The target is the head-to-tail stopper from Micrococcales.

Target sequence: MSDELADFYVHTVTVETHQGTNGYGADVLEAPHILTPPDTGCFVERKRRLVRDKAGEQVVSETTVYTYRDAEPLFTVDSVVTIDGVASRVLTVAVSDSGGLELPDHIAVYLT

Starting nanobody, numbered sequentially along the chain: QVQLQESGGGLVQPGGSLRLSCAASGSIFRINIMGWYRQTPGNQRELVATILSDGHINYADSLKGRFTISRENAENTVYLQMNSLKPEDTAIYYCKYAALLDFDYPETYWGQGTQVTVSS

Predicted complex (target, then binder):
Amino acid sequence: MSDELADFYVHTVTVETHQGTNGYGADVLEAPHILTPPDTGCFVERKRRLVRDKAGEQVVSETTVYTYRDAEPLFTVDSVVTIDGVASRVLTVAVSDSGGLELPDHIAVYLT
Amino acid sequence: QVQLQESGGGLVQPGGSLRLSCAASGSIFRINIMGWYRQTPGNQRELVATILSDGHINYADSLKGRFTISRENAENTVYLQMNSLKPEDTAIYYCKYAALLDFDYPETYWGQGTQVTVSS
Repeated sequence: MSDELADFYVHTVTVETHQGTNGYGADVLEAPHILTPPDTGCFVERKRRLVRDKAGEQVVSETTVYTYRDAEPLFTVDSVVTIDGVASRVLTVAVSDSGGLELPDHIAVYLT
Repeated sequence: QVQLQESGGGLVQPGGSLRLSCAASGSIFRINIMGWYRQTPGNQRELVATILSDGHINYADSLKGRFTISRENAENTVYLQMNSLKPEDTAIYYCKYAALLDFDYPETYWGQGTQVTVSS
């Protein structure tokens, strides 16, 4: 039994999950959570893409993080994802769920 | 379509060394991982080492230090240097090639396997 995607998850990112704004208008972020090999790695692809945000508008994403489906709750819209010291924000997340097929489940996190 | 050509297995005495190689040919994708797994009778195939096309390496913890993986991207060839071999390393070693057209279409190919036997 192999996880065909797990071998690709060799990169490390830090995510600060966005929880909303406080009474001063500042973003409320959870403490950093590190996704890193071997247990919780990810794959970082630096490629410009047109994606649809949750309102259906096309936006440009500069970087995509692929990782395990179970990590989806970490990546809310506007969460801060730091890669090699450079912070970006989550634009949208696409979930790939095979619905019982043998294709591997994953998420694609599209960043600014 | 990807084809894998494995070589380098055989019989070796304990403490000896072998170098396995595996060349991938055909429809090679930019984002790919190559590596080695091994299998003994009655057991599941277990990770030995993998190397991503950008150079990231992963080893099974128990084999780190004795086995070294490397690759030559121009030839899409991966090598496994196995040192200080022990009888417990006796297994069929399989080359693996996996590639992503995108994350919705992963493709995995396995070699035929090469026998490594460590015995007096």

All structures here are computed, and every change in binding is a prediction rather than a measurement.

## Design 1: I33L, L52K, L100F

What happens when three binder residues touching the target's Phe8 change together? Ile33 also contacts the target's Asp7.

Result: This is a poorer predicted binder, with no reliable placement on the target. A charged lysine may suit the aromatic surface badly, but the swaps cannot be separated. The starting nanobody remains the template.

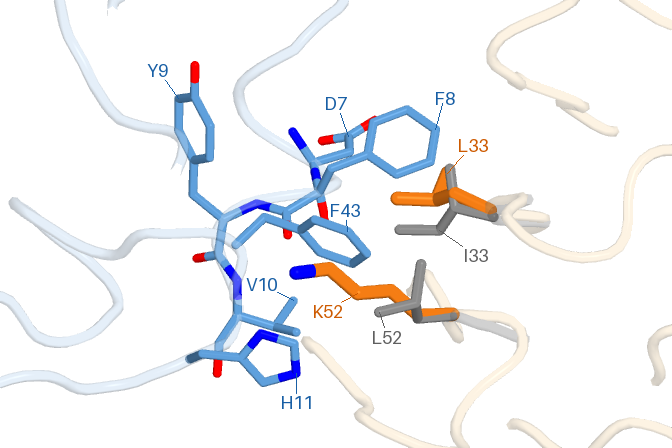
L52K and I33L laid onto the earlier pose near target Asp7, Phe8 and Val10, with old side chains gray, new ones orange and target residues blue. In every panel, a dashed line is a polar contact in that particular model; the description keeps to bonds found in a majority of the models.

## Design 2: I33T, N58K, P106I

How about one swap in each binding loop? Ile33 touches the target's Asp7 and Phe8, Asn58 has no consistent partner, and Pro106 meets the target's Glu4, Leu5 and Pro104.

Result: Predicted affinity rises sharply, and all three swaps enter the template. Thr33 keeps both contacts. Lys58 hydrogen-bonds to the target's Ala6 backbone and reaches Pro37 and Pro38, while Ile106 trades target Pro104 for Phe8 and Leu103. The broader interface plausibly outweighs a lost hydrogen bond from binder Asp104 to target Ser96.

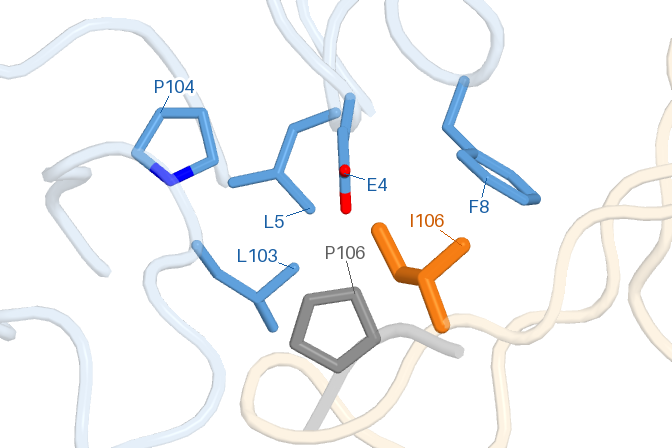
P106I beside target Glu4, Leu5, Phe8 and Leu103.

## Design 3: N32T, H56Y, I106M

What if Asn32, which grazes the target's Phe8, changes along with His56 and Ile106? His56 rests against target Val10 and His11, and Ile106 against Glu4, Leu5, Phe8 and Leu103.

Result: The design is a much poorer predicted binder. It shifts position, Tyr56 leaves target His11 for Pro37, and Met106 loses Leu5. Lys58 gives up its backbone bond and proline contacts for a salt bridge to target Asp7, which apparently does not compensate.

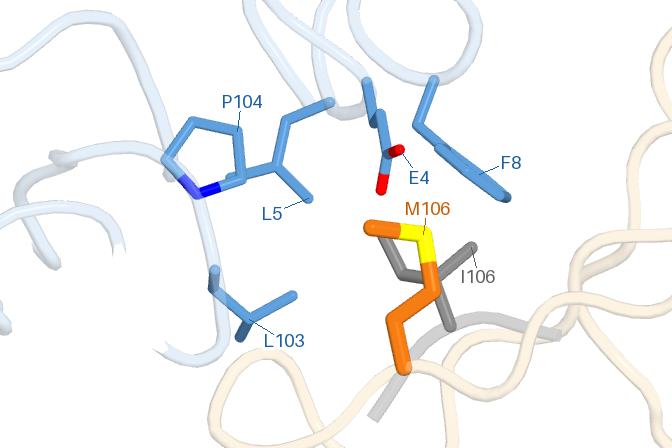
I106M beside target Glu4, Leu5, Phe8 and Leu103.

## Design 4: H56Y

What does tyrosine alone do where His56 meets the target's Val10 and His11?

Result: Predicted affinity falls steeply, and no dependable pose emerges. The longer ring may not fit here, so this swap could account for design 3's loss.

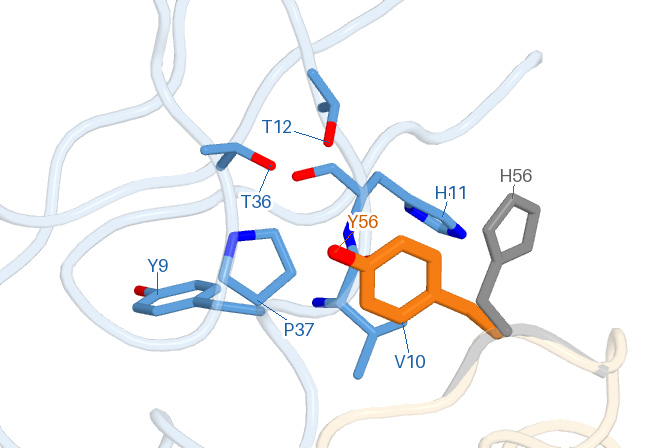
H56Y laid onto the earlier pose near target Val10, His11 and Pro37.

## Design 5: I31Y, L52Y, H56Q

How do two tyrosines and a glutamine fare? Ile31 touches the target's Phe8 and Phe43, Leu52 touches both plus Val10, and His56 sits by Val10 and His11.

Result: This is a far poorer predicted binder, with an uncertain placement. Crowding around the target's phenylalanines is plausible, though no single swap can be blamed.

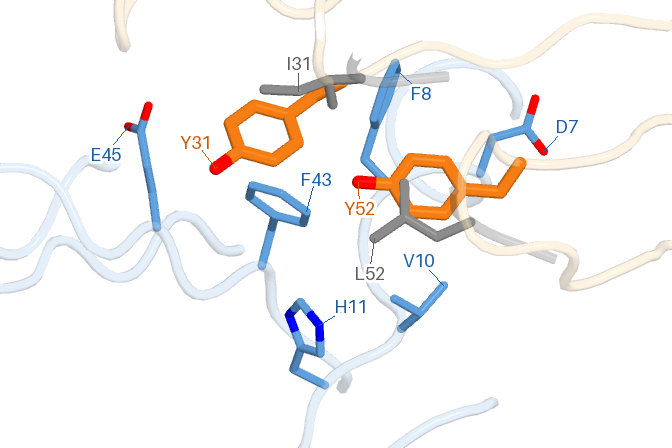
L52Y and I31Y near target Phe8, Val10 and Phe43.

## Design 6: I106F

Does an aromatic ring suit Ile106's place against the target's Glu4, Leu5, Phe8 and Leu103?

Result: Predicted affinity is essentially unchanged, and the template keeps isoleucine. Phe106 holds target Glu4 and Leu5 but exchanges Phe8 and Leu103 for Pro104, suggesting room for different hydrophobic shapes.

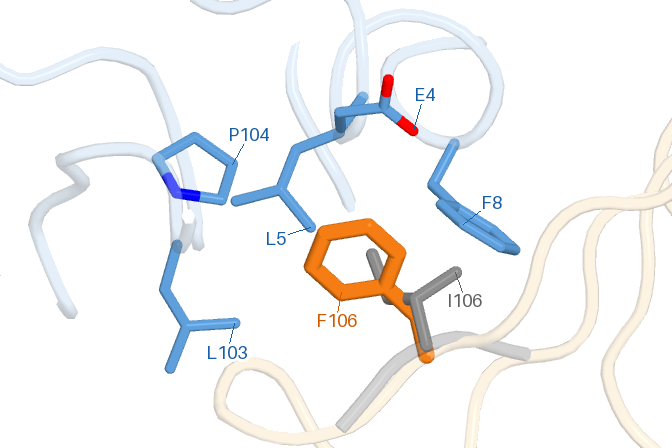
I106F beside target Glu4, Leu5 and Pro104.

## Design 7: T33L

What does a larger, nonpolar side chain do where Thr33 meets the target's Asp7 and Phe8?

Result: Predicted affinity falls. Leu33 touches the same pair, but Lys58 loses its hold on target Ala6, Pro37 and Pro38. The added bulk may nudge the binder out of position.

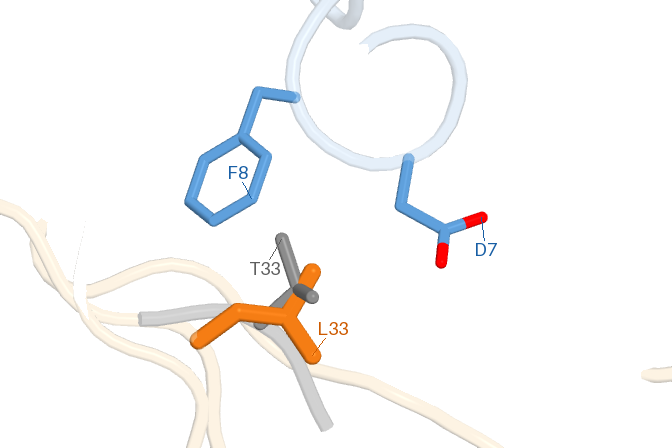
T33L beside target Asp7 and Phe8.

## Design 8: F103G

What if Phe103 loses its side chain? The ring contacts the target's Leu5, Tyr9, Phe43, Tyr66 and His106.

Result: The glycine version is a poorer predicted binder. Its backbone hydrogen-bonds to target Tyr9, and binder Asp104 bonds to target His106, but these probably cannot replace the ring's hydrophobic contact. Binder Tyr37 also loses its bond to target Asp7.

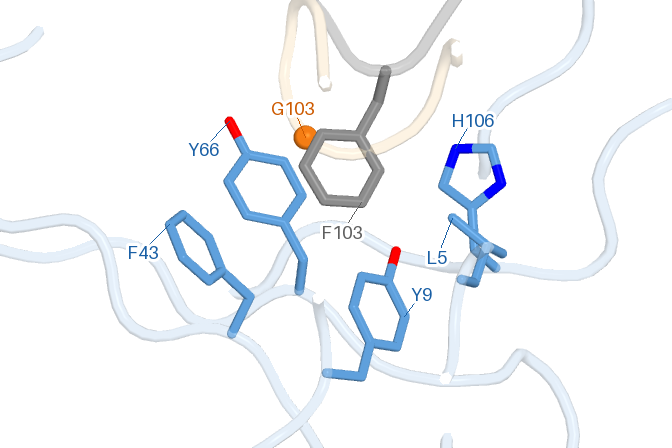
F103G near target Leu5, Tyr9, Phe43, Tyr66 and His106.

## Design 9: I57L

Can a swap matter at Ile57, a CDR2 residue with no lasting target contact?

Result: Predicted affinity rises, and Leu57 joins the template. It only brushes the target's Val10 and Pro37, while neighboring Lys58 gains target Val10 and loses Pro38. The loop may settle more favorably, but these small changes do not clearly explain the gain.

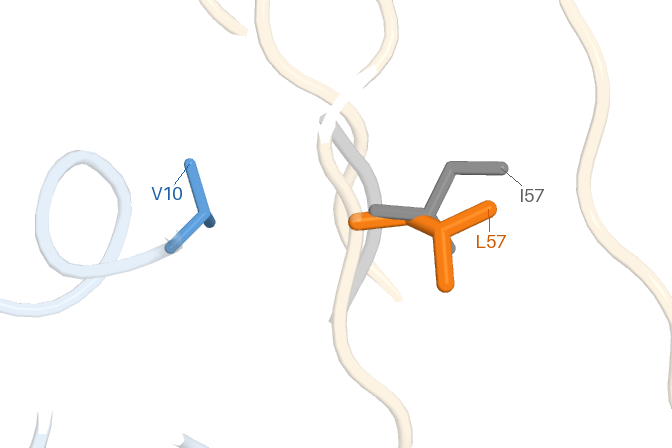
I57L near target Val10.

## Design 10: K58N

What happens when position 58 returns to asparagine? Lys58 hydrogen-bonds to the target's Ala6 backbone and lies along Val10 and Pro37.

Result: The reversal gives a much poorer predicted binder. Asn58 only grazes target Pro38, and the loss comes even though binder Asp61 no longer sits near the like-charged target Asp39. Lysine's reach likely matters, letting its carbon chain cover nonpolar residues while its amine finds the backbone.

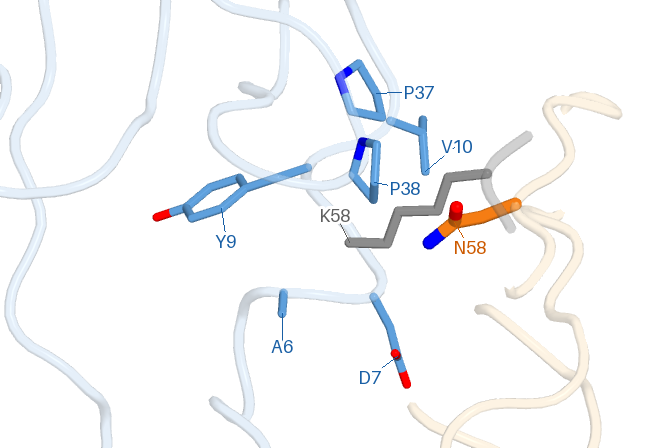
K58N near target Ala6, Val10, Pro37 and Pro38.

## Design 11: T33S

What does removing a methyl group from Thr33 do beside the target's Asp7 and Phe8?

Result: Predicted affinity drops, although Ser33 keeps both partners. The contacts offer no explanation, but with leucine also poorer, threonine's intermediate size and branched shape may fit best.

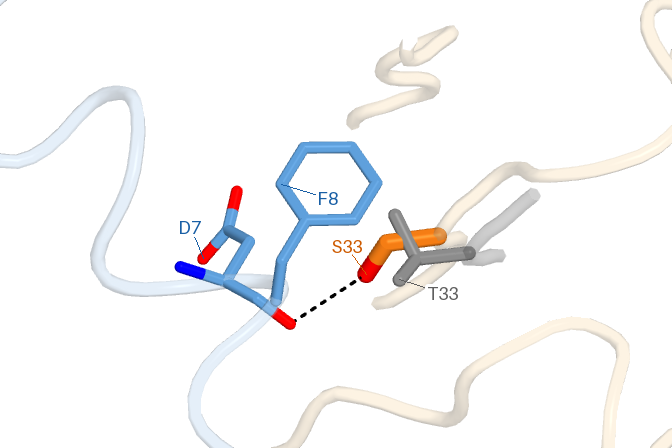
T33S beside target Asp7 and Phe8.

## Design 12: L52W

How does tryptophan fare in Leu52's spot among the target's Phe8, Val10 and Phe43?

Result: Predicted affinity falls a long way, and the binder has no trustworthy placement. The site is hydrophobic but probably too tight for a double ring.

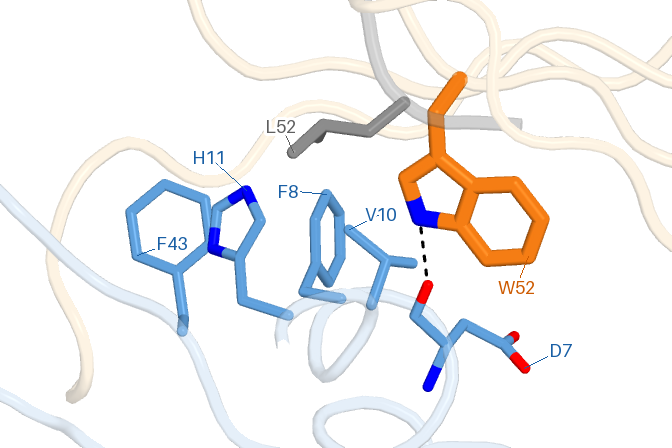
L52W near target Phe8, Val10 and Phe43.

## Design 13: T50G

What follows from trimming Thr50, which touches the target's Asp7, to glycine?

Result: This is a far poorer predicted binder. The contact disappears and the pose moves. Leu52 leaves target Phe8 and Phe43 for Asp7, and binder Asp54 loses its hydrogen bond to target His11. Thr50 may brace CDR2 in position.

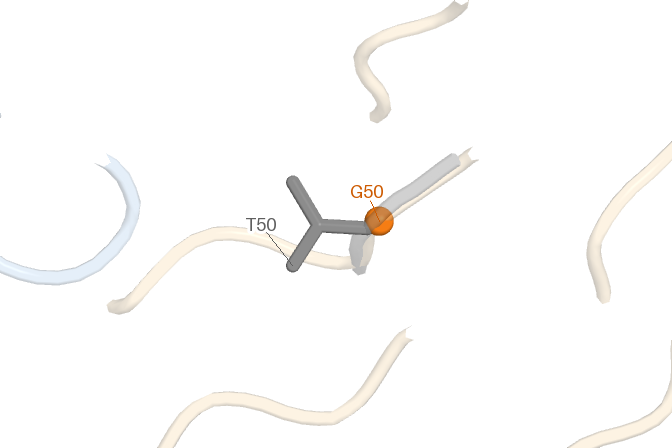
T50G with the old binder laid onto the new pose, and no target residue near enough to draw.

## Design 14: L52S, K58N, F103M

What if three interface side chains change at once? Leu52 touches the target's Phe8, Val10 and Phe43, Lys58 reaches Ala6, Val10 and Pro37, and Phe103 meets Leu5, Tyr66 and His106.

Result: Predicted affinity plunges, and no convincing complex forms. K58N was already costly alone, so the effects of the other two swaps remain unknown.

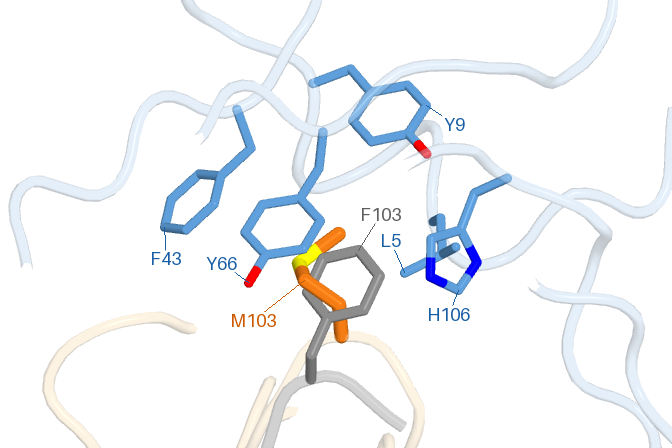
F103M near target Leu5, Tyr66 and His106.

## Design 15: L100F

What does phenylalanine alone do where Leu100 touches the target's Phe8 and Phe43?

Result: It makes a better predicted binder and becomes the template. Phe100 keeps both contacts and adds target Leu5 and Tyr66, likely filling this aromatic patch more fully. Binder Lys58 gains a bond to the target's Tyr9 backbone, and Phe103 reaches target Ala94 and Val95. The same swap appeared in design 1, where its companions or the earlier template may have masked the benefit.

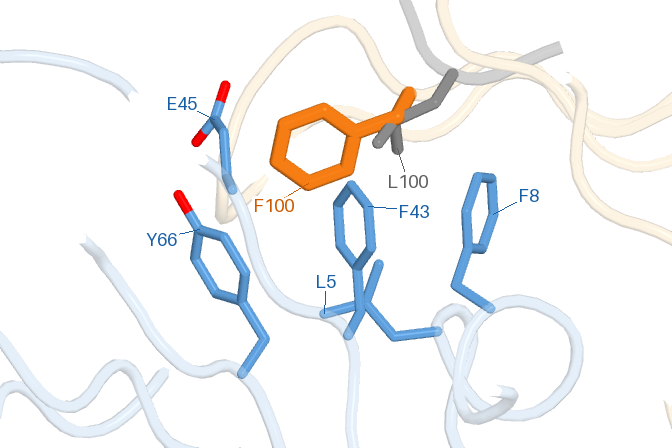
L100F among target Leu5, Phe8, Phe43 and Tyr66.

## Design 16: F103I

Can isoleucine stand in for Phe103? The ring now lies against the target's Tyr66, Ala94 to Ser96 and His106 to Ala108, and the residue's backbone hydrogen-bonds to His106.

Result: Predicted affinity falls sharply, leaving no reliable pose. As with glycine, losing the flat ring is costly, so hydrophobicity alone seems insufficient here.

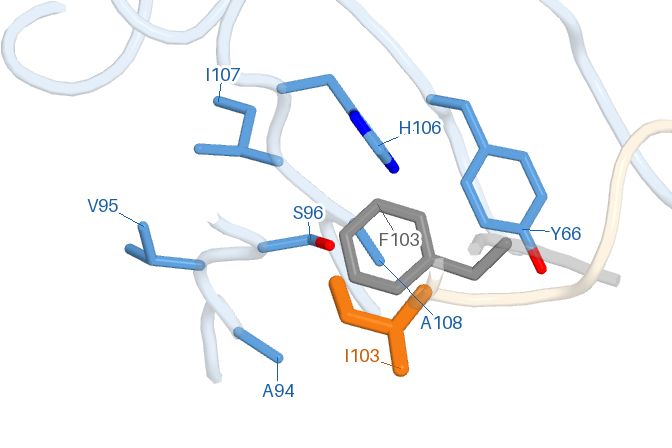
F103I near target Tyr66, Ala94, Val95 and His106.

## What the predictions favor

The best is design 15, carrying I33T, I57L, N58K, L100F and P106I. It is a far better predicted binder than the starting nanobody, with a confidently modelled interface.

Final sequence: QVQLQESGGGLVQPGGSLRLSCAASGSIFRINTMGWYRQTPGNQRELVATILSDGHLKYADSLKGRFTISRENAENTVYLQMNSLKPEDTAIYYCKYAAFLDFDYIETYWGQGTQVTVSS

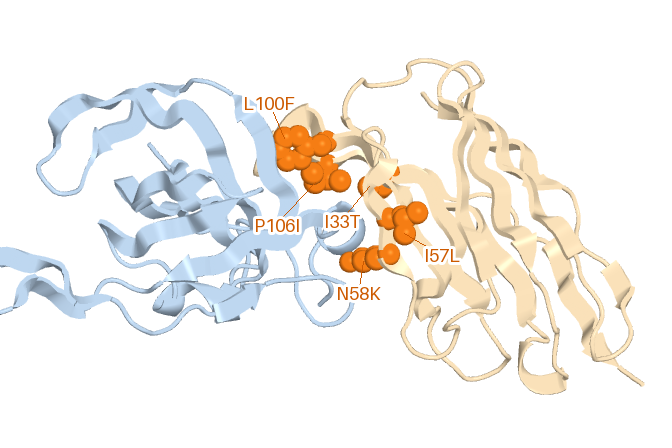
The whole final complex, with the target pale blue, the binder pale orange and side chains that differ from the start as orange spheres.

The predictions favor closely fitted hydrophobic cover over the target's Phe8 and Phe43, supplied by binder Leu52 and Phe100, with a second ring, Phe103, beside target Tyr66 and His106. Binder position 106 is more forgiving, accepting isoleucine or phenylalanine.

Around the target's Asp7, the preferred binder has compact threonines at 33 and 50, a hydrogen bond from Tyr37 and a salt bridge from Lys96. Near target Val10, it has His56, Leu57 and a long Lys58 that reaches the target backbone.

The predictions argue against bulkier rings at binder positions 52 and 56, leucine or serine at 33, glycine at 50, asparagine at 58, and losing the ring at 103.